# Mutating a minibinder against a bacterial YhcH/YjgK/YiaL family protein

## The starting design

The target is a YhcH/YjgK/YiaL family protein from a bacterial candidate phylum.

Target sequence: MIIDNIQNISLYPNLGEKIVKALRFLTEGNISQMETGRHEIDNSDVFAIVSTYKTKSQEESLWEAHRQYIDIQAMIEGSERIGHAPIDTLNITQPYDPAKDITALRGSGDMFILKPGMFAIFYPTDAHMPGVCADGNQQVKKIVIKVRAA

Starting binder: DNLTEEEKEEYYFAVLDKLFDENGKDYDKTEKAFVEYMKKRYSGAFGIIYARMYFNLYQNKVQKAAQ

Computed backbone of the complex, before any changes:
Amino acid sequence: MIIDNIQNISLYPNLGEKIVKALRFLTEGNISQMETGRHEIDNSDVFAIVSTYKTKSQEESLWEAHRQYIDIQAMIEGSERIGHAPIDTLNITQPYDPAKDITALRGSGDMFILKPGMFAIFYPTDAHMPGVCADGNQQVKKIVIKVRAA
Amino acid sequence: DNLTEEEKEEYYFAVLDKLFDENGKDYDKTEKAFVEYMKKRYSGAFGIIYARMYFNLYQNKVQKAAQ
Repeated sequence: MIIDNIQNISLYPNLGEKIVKALRFLTEGNISQMETGRHEIDNSDVFAIVSTYKTKSQEESLWEAHRQYIDIQAMIEGSERIGHAPIDTLNITQPYDPAKDITALRGSGDMFILKPGMFAIFYPTDAHMPGVCADGNQQVKKIVIKVRAA
Repeated sequence: DNLTEEEKEEYYFAVLDKLFDENGKDYDKTEKAFVEYMKKRYSGAFGIIYARMYFNLYQNKVQKAAQ
């Protein structure tokens, strides 16, 4: 898992072409103006999902992991807490669904706050619990860039 | 079942349209009702995860159509 400020993307030139393209898009893609929905960046290899939603309590929030795509997450508006744990420290509760690219898990991990101007990278070995409220019930706008892992 | 992911989306959007109208076009009430609907169709956490996935897509579609 990587977490940093967007202004520091130049520190990560060696994560592969697709990740570098995704990180550059966070600074150059005018993300504050993007509409909700799916946006292709490099066909199905790199694409963004922009969504708005209301954050939930930690008790209502669920652990997930992906296999086909690496997640690069950044807040456009508002902030949320995100849980992180290495996938092998959690228990799988729902086997991998290849159609949705998702595994469900149970356990505990570390919480951090994702704010506007930050990004987080979750590899397939990084389980995460997104969408947790930071200051009560908060409407947020988030971009998730999906980068094909292989 | 034998539905494609696109056919599943269309199916669940139709369910969400009905729930949205039944709940006075209130997003929070509709999401809660749809979570309960999906928990009957999927075991464990996937009922909740998929409900939230389809609901977020639905809400975004409805908001775009209102522009």

All structures and binding effects here are computed and would need confirming by experiment.

This 67-residue binder sits on the target mainly through helix 3. Its Ala45, Ile48 and Ile49 gather around target Leu62, while its Phe46 and Tyr50 lie against target Ile102. From helices 1 and 2, binder Glu5, Asp28 and Glu31 form salt bridges with target Lys100, Lys54 and Lys56, respectively.

Each design mutates the template, the best binder so far, and is compared with it.

## Glu31 to Ala, Phe46 to Tyr

Glu31 pairs with target Lys56, and Phe46 rests against target Gln94, Asp97, Ile102 and Ala104. What happens when both change?

Result: The pair is predicted to be harmful, and the binder's placement becomes uncertain. The lost charge, the added hydroxyl or both could be responsible.

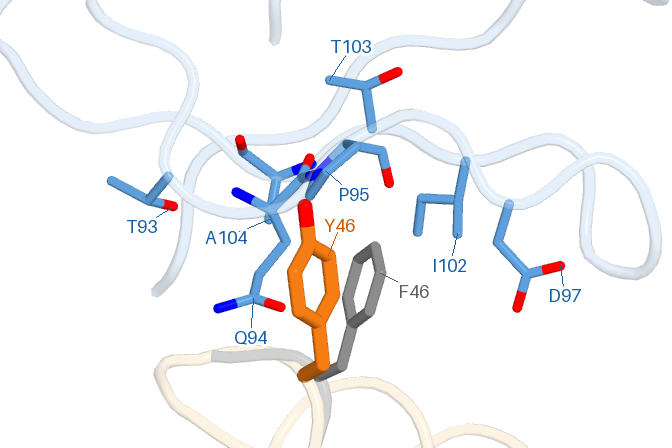
Phe46 to Tyr overlaid on the template's pose near target Gln94 and Ile102, with the old side chain gray, the new one orange and target residues blue. Here and below, any dashes link polar atoms that lie close in one sampled model; the text counts only contacts that most of the models share.

## Phe46 to Tyr

What if only Phe46, the ring beside target Ile102 and Ala104, becomes Tyr?

Result: Even alone, this is predicted to be harmful, with no reliable pose. The site may lack room or a hydrogen-bond partner for the hydroxyl.

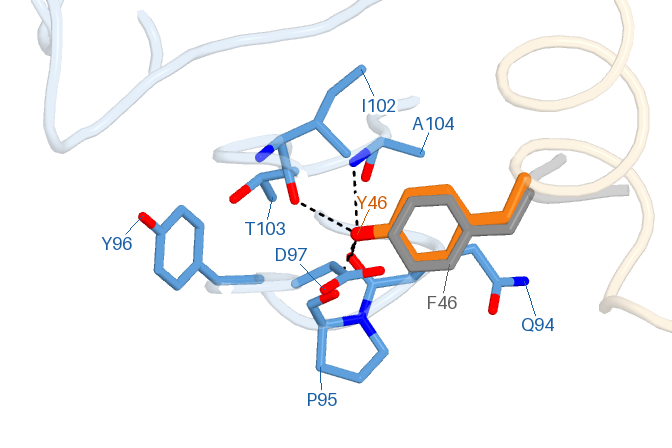
Phe46 to Tyr near target Gln94, Asp97 and Ile102.

## Lys18 to Glu, Arg52 to Tyr

Lys18 in helix 1 makes no lasting target contact. Arg52 in helix 3 lies along target Lys56 and hydrogen-bonds to target Glu60's backbone. Can Glu and Tyr stand in?

Result: The design is predicted to suffer, and its pose is unresolved. A rigid ring may be unable to reproduce arginine's hydrogen bond.

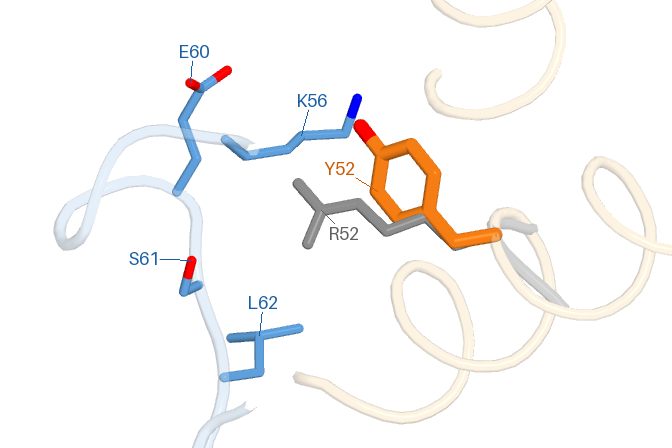
Arg52 to Tyr overlaid on the template's pose near target Lys56 and Glu60.

## Ala45 to Gly, Phe46 to Trp

Ala45 touches target Leu62, and Phe46 meets target Ile102. What comes of shrinking one and enlarging the other?

Result: The combination is predicted to be harmful, leaving the docking unclear. Glycine may loosen the helix, or tryptophan may crowd the site.

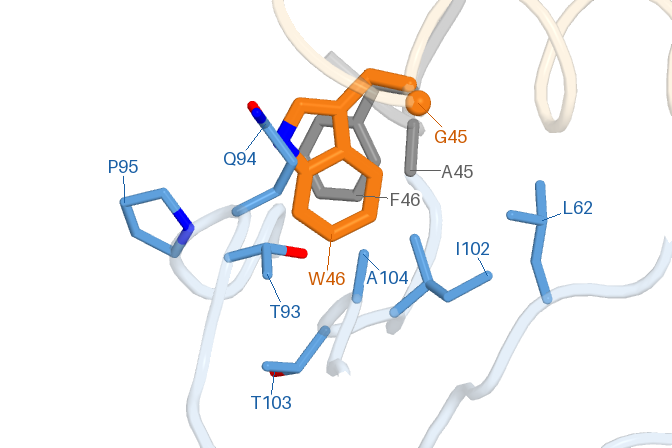
Ala45 to Gly and Phe46 to Trp overlaid on the template's pose near target Leu62 and Ile102.

## Gly44 to Leu, Ile49 to Val

Gly44, in the loop before helix 3, grazes target Gln94, while Ile49 contacts target Leu62 and Ile102. How do Leu and Val fare?

Result: The predicted effect is harmful, and no dependable pose emerges. The loop may need glycine's flexibility, or valine may be too short.

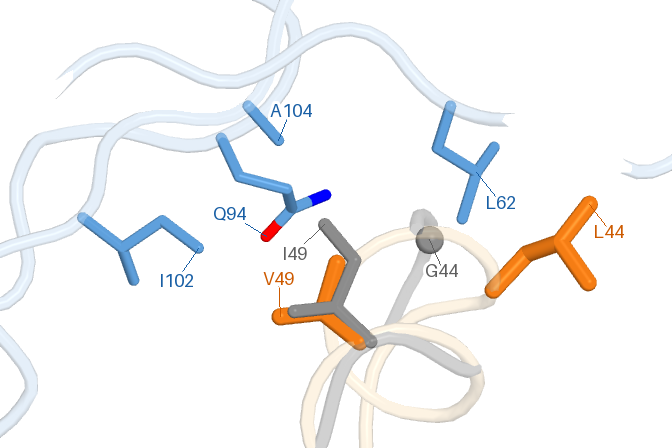
Gly44 to Leu and Ile49 to Val overlaid on the template's pose near target Gln94 and Leu62.

## Ile49 to Leu, Met53 to Glu

Ile49 touches target Leu62 and Ile102, and Met53, one turn along, only brushes target Lys100 and Ile102. What do Leu and Glu do here?

Result: Together they are predicted to be helpful, and this design becomes the template. Leu49 keeps only the Leu62 contact, while Glu53 forms a salt bridge with target Lys100. That pairing plausibly contributes, though neither mutation is tested alone.

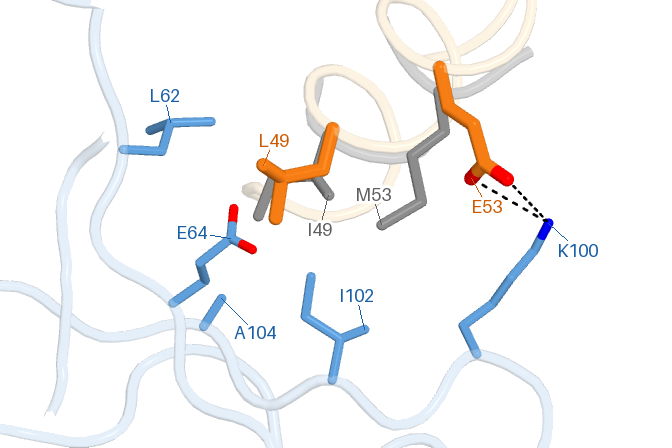
Ile49 to Leu and Met53 to Glu near target Leu62, Lys100 and Ile102.

## Ala45 to Leu

Ala45 sits against target Leu62. How does a larger hydrophobic side chain compare?

Result: It is predicted to be very harmful, with no trustworthy placement. Leucine probably overfills a space that suits a methyl group.

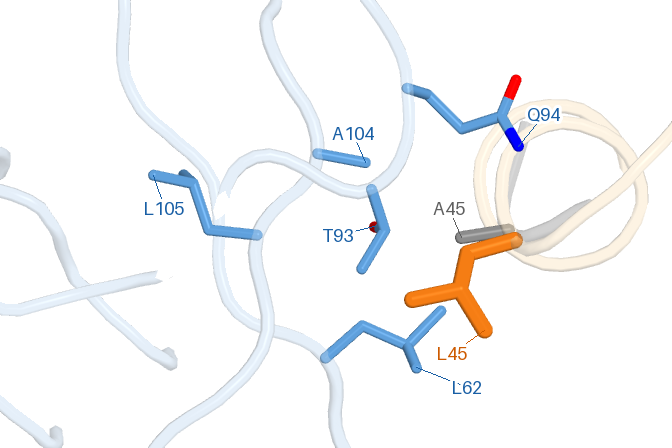
Ala45 to Leu near target Leu62, Gln94 and Ala104.

## Tyr11 to Arg, Ser43 to Lys

Tyr11 in helix 1 has no steady target partner, and loop residue Ser43 now only skims target Gln94. What follows from making both positive?

Result: The change is predicted to be helpful, and both mutations are kept. Arg11 finds no partner and Lys43 still only skims Gln94, so contacts do not explain the gain.

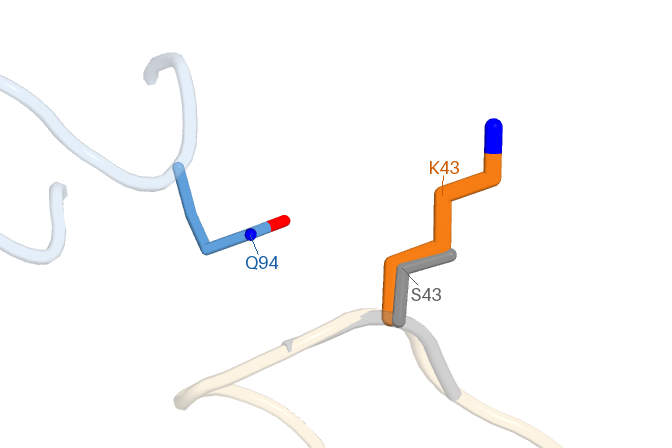
Ser43 to Lys beside target Gln94.

## Glu5 to Thr, Phe46 to Ile

Glu5 pairs with target Lys100, and Phe46 covers target Gln94, Asp97 and Ile102 through Ala104. Can smaller, branched residues replace them?

Result: This pair is predicted to be severely harmful, and the pose is uncertain. Threonine cannot form the salt bridge and isoleucine lacks the flat ring; either loss could matter.

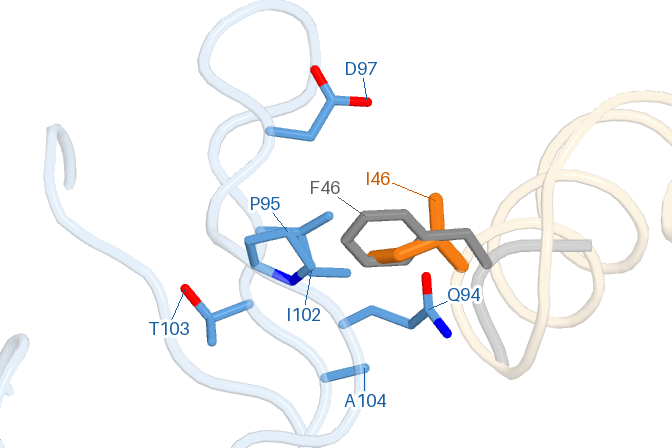
Phe46 to Ile near target Gln94, Ile102 and Ala104.

## Asn56 to Trp, Lys64 to His

In helix 3, Asn56 lightly touches target Thr52 and Tyr53. Lys64 forms a salt bridge with target Glu35 and hydrogen-bonds to target Thr36's backbone. What about rings at both positions?

Result: They are predicted to be very harmful, with no clear binding arrangement. Tryptophan may be too bulky, or the shorter, mostly neutral histidine may miss lysine's partners.

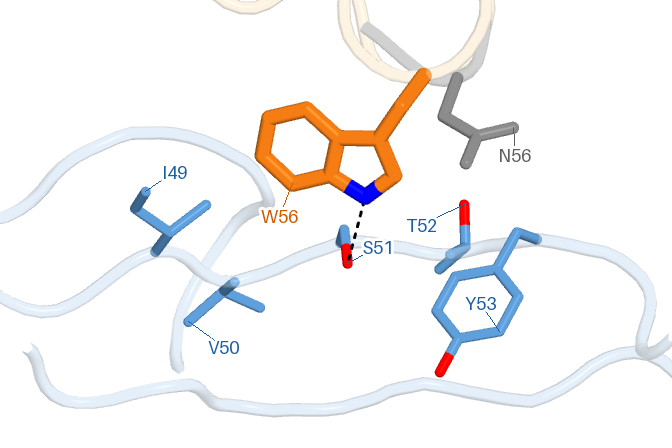
Asn56 to Trp near target Thr52 and Tyr53.

## Glu5 to Arg, Lys43 to Gln

Glu5 pairs with target Lys100, while Lys43 hardly touches target Gln94. What if the first charge is reversed and the second removed?

Result: The design is predicted to suffer greatly and cannot be placed reliably. Arg5 would likely repel Lys100, although Gln43 may share the blame.

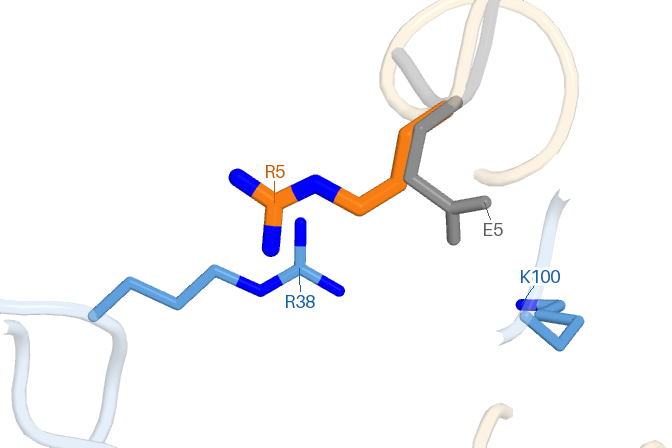
Glu5 to Arg overlaid on the template's pose near target Arg38 and Lys100.

## Asp17 to Lys, Glu36 to Lys

Neither Asp17 in helix 1 nor Glu36 in helix 2 steadily contacts the target. Does reversing their charges matter?

Result: The reversals are predicted to be helpful and enter the template. Neither lysine gains a target partner. Elsewhere, a close approach between the positive charges of binder Arg52 and target Lys56 disappears, so the benefit may be indirect.

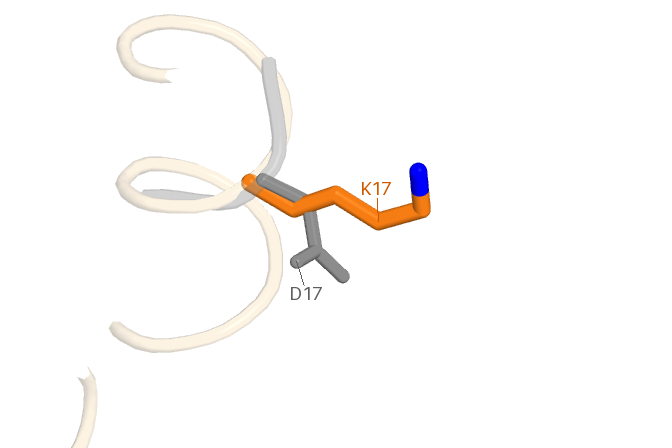
Asp17 to Lys, with no target residue close enough to draw.

## Lys61 to Glu

Lys61 lies in helix 3 without a lasting target contact. How does an acid fare there?

Result: Glu61 is predicted to be helpful and is carried forward, though it too lacks a target partner. Binder Arg52 again nears target Lys56, and binder Lys64 loses its salt bridge to target Glu35. These shifts do not account for the gain.

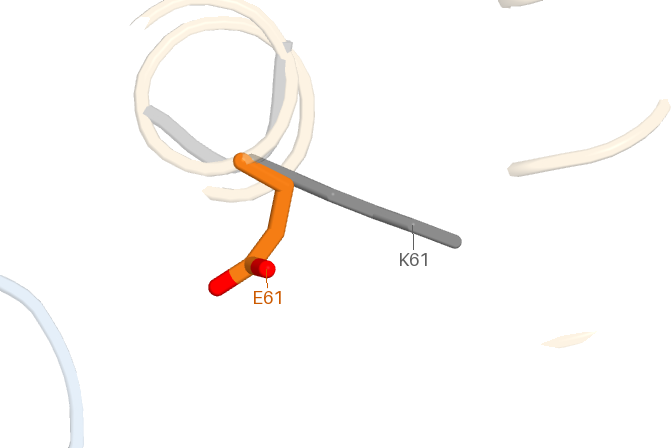
Lys61 to Glu, with no target residue nearby.

## Lys18 to Glu, Lys25 to Gly

Lys18 and loop residue Lys25 have no steady hold on the target. What does replacing both do?

Result: The pair is predicted to be harmless but no improvement, so the template stands. Neither new residue engages the target.

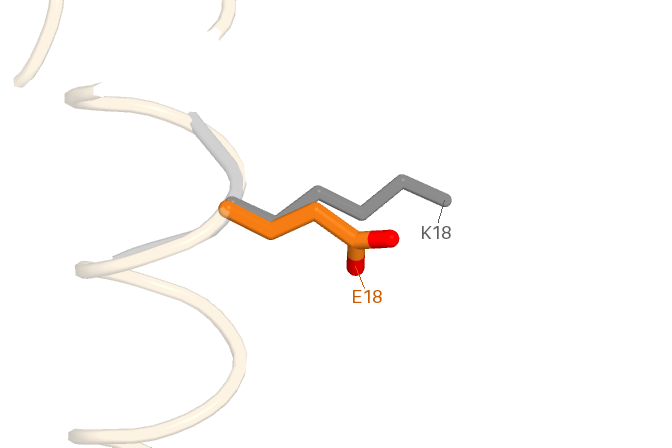
Lys18 to Glu, with no target residue in range.

## Leu57 to Ile

Leu57 in helix 3 makes no persistent target contact. Does its branching matter?

Result: The swap is predicted to be neutral and is not kept. Ile57 is similarly hydrophobic and likewise lacks a target partner.

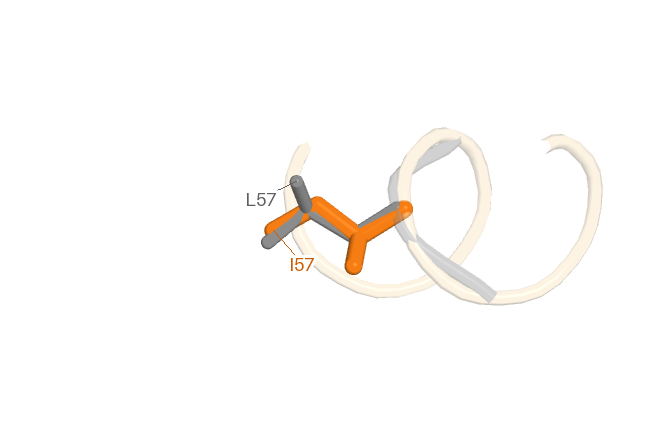
Leu57 to Ile, with no target residue nearby.

## Lys18 to Glu

What happens when Lys18, with no regular target partner, becomes Glu by itself?

Result: Predicted binding is about unchanged, as are this position's contacts, and Lys18 stays. This suggests that Arg52 to Tyr caused the earlier loss, albeit on a different template.

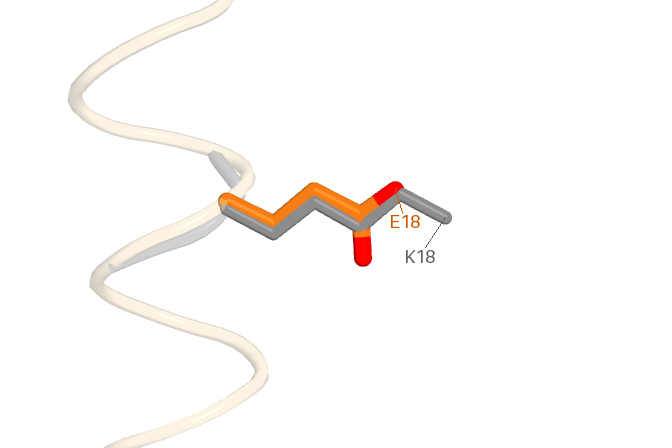
Lys18 to Glu, with no target residue close enough to draw.

## Glu5 to Gln, Gly44 to Asn

Glu5 pairs with target Lys100, and Gly44 grazes target Gln94. Can neutral amides take their places?

Result: They are predicted to be strongly harmful, leaving the pose in doubt. Glutamine keeps glutamate's shape without its charge, which points to the salt bridge, but losing the loop glycine could also matter.

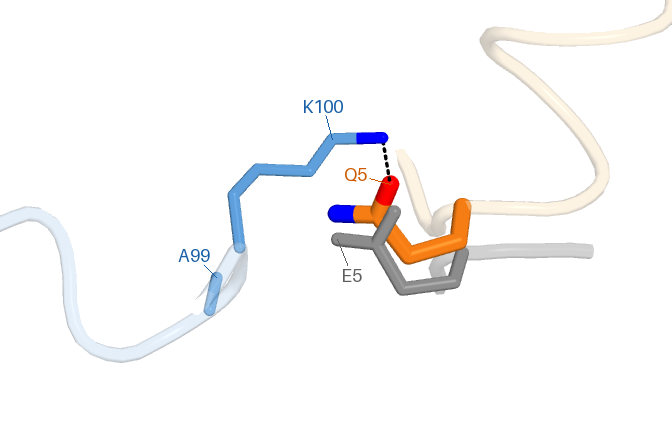
Glu5 to Gln near target Ala99 and Lys100.

## Leu19 to Ile

Leu19 in helix 1 has no steady target contact. What does its isomer do?

Result: Ile19 is predicted to be harmless, probably because it also stays out of the interface. The template is unchanged.

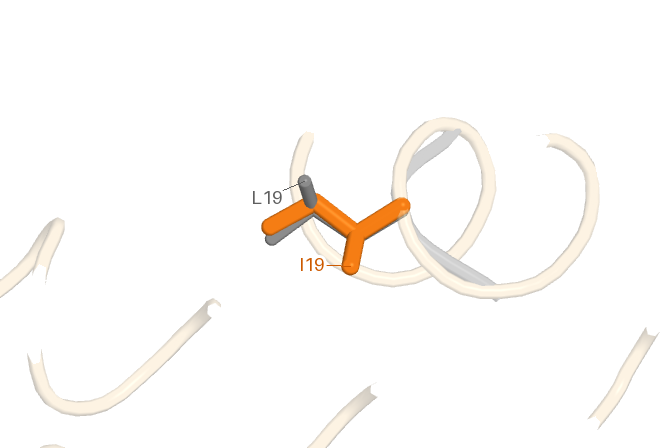
Leu19 to Ile, with no target residue in range.

## Leu19 to Ile, Lys25 to Gly

Neither Leu19 nor Lys25 regularly touches the target. What happens when they change together?

Result: The predicted effect is negligible, no target contacts appear, and neither mutation is kept.

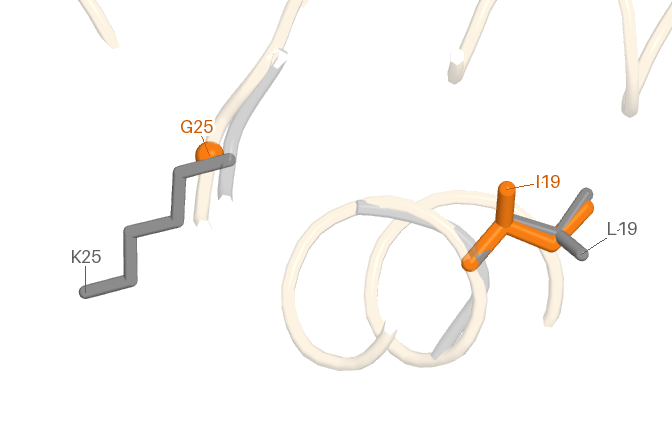
Leu19 to Ile and Lys25 to Gly, with no target residue nearby.

## What this target wants from a binder

The best design carries Arg11, Lys17, Lys36, Lys43, Leu49, Glu53 and Glu61. It is predicted to be far better than the start, with a confidently modelled interface.

Final binder: DNLTEEEKEERYFAVLKKLFDENGKDYDKTEKAFVKYMKKRYKGAFGILYAREYFNLYQNEVQKAAQ

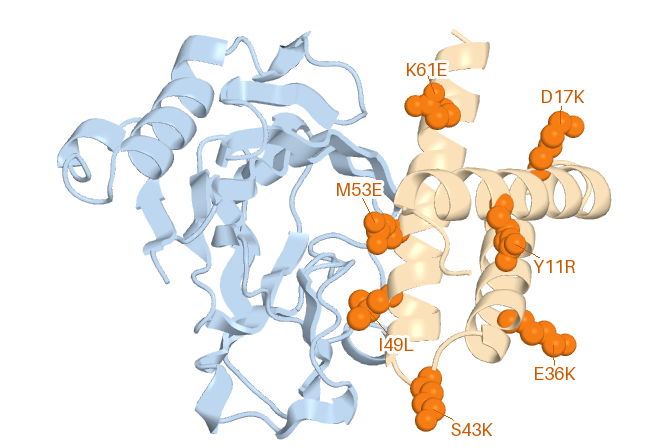
The final complex, with the target pale blue, the binder pale orange and side chains that differ from the start as orange spheres.

The predictions favor a closely fitted hydrophobic center on helix 3. Binder Ala45, Ile48 and Leu49 meet target Leu62, and binder Phe46 covers the patch around target Ile102 and Ala104. The evidence is clearest for keeping position 45 small and position 46 free of tyrosine's hydroxyl.

Around this center, they favor acids facing the target's lysines: Glu5 and Glu53 for Lys100, Asp28 for Lys54 and Glu31 for Lys56. Hydrogen bonds complete the modelled interface, from binder Tyr50 to target Asp97, Tyr54 to target Lys100, Arg52 to target Glu60's backbone, Asn60 and Gln63 to target Thr52, and Lys64 to target Thr36's backbone.

They argue against replacing binder Glu5, Glu31, Gly44, Arg52, Asn56 or Lys64, although each changes only alongside another mutation. Binder positions 18, 19, 25 and 57 tolerate the substitutions tried, and some charge changes outside the interface are predicted to help for reasons the contacts leave unclear.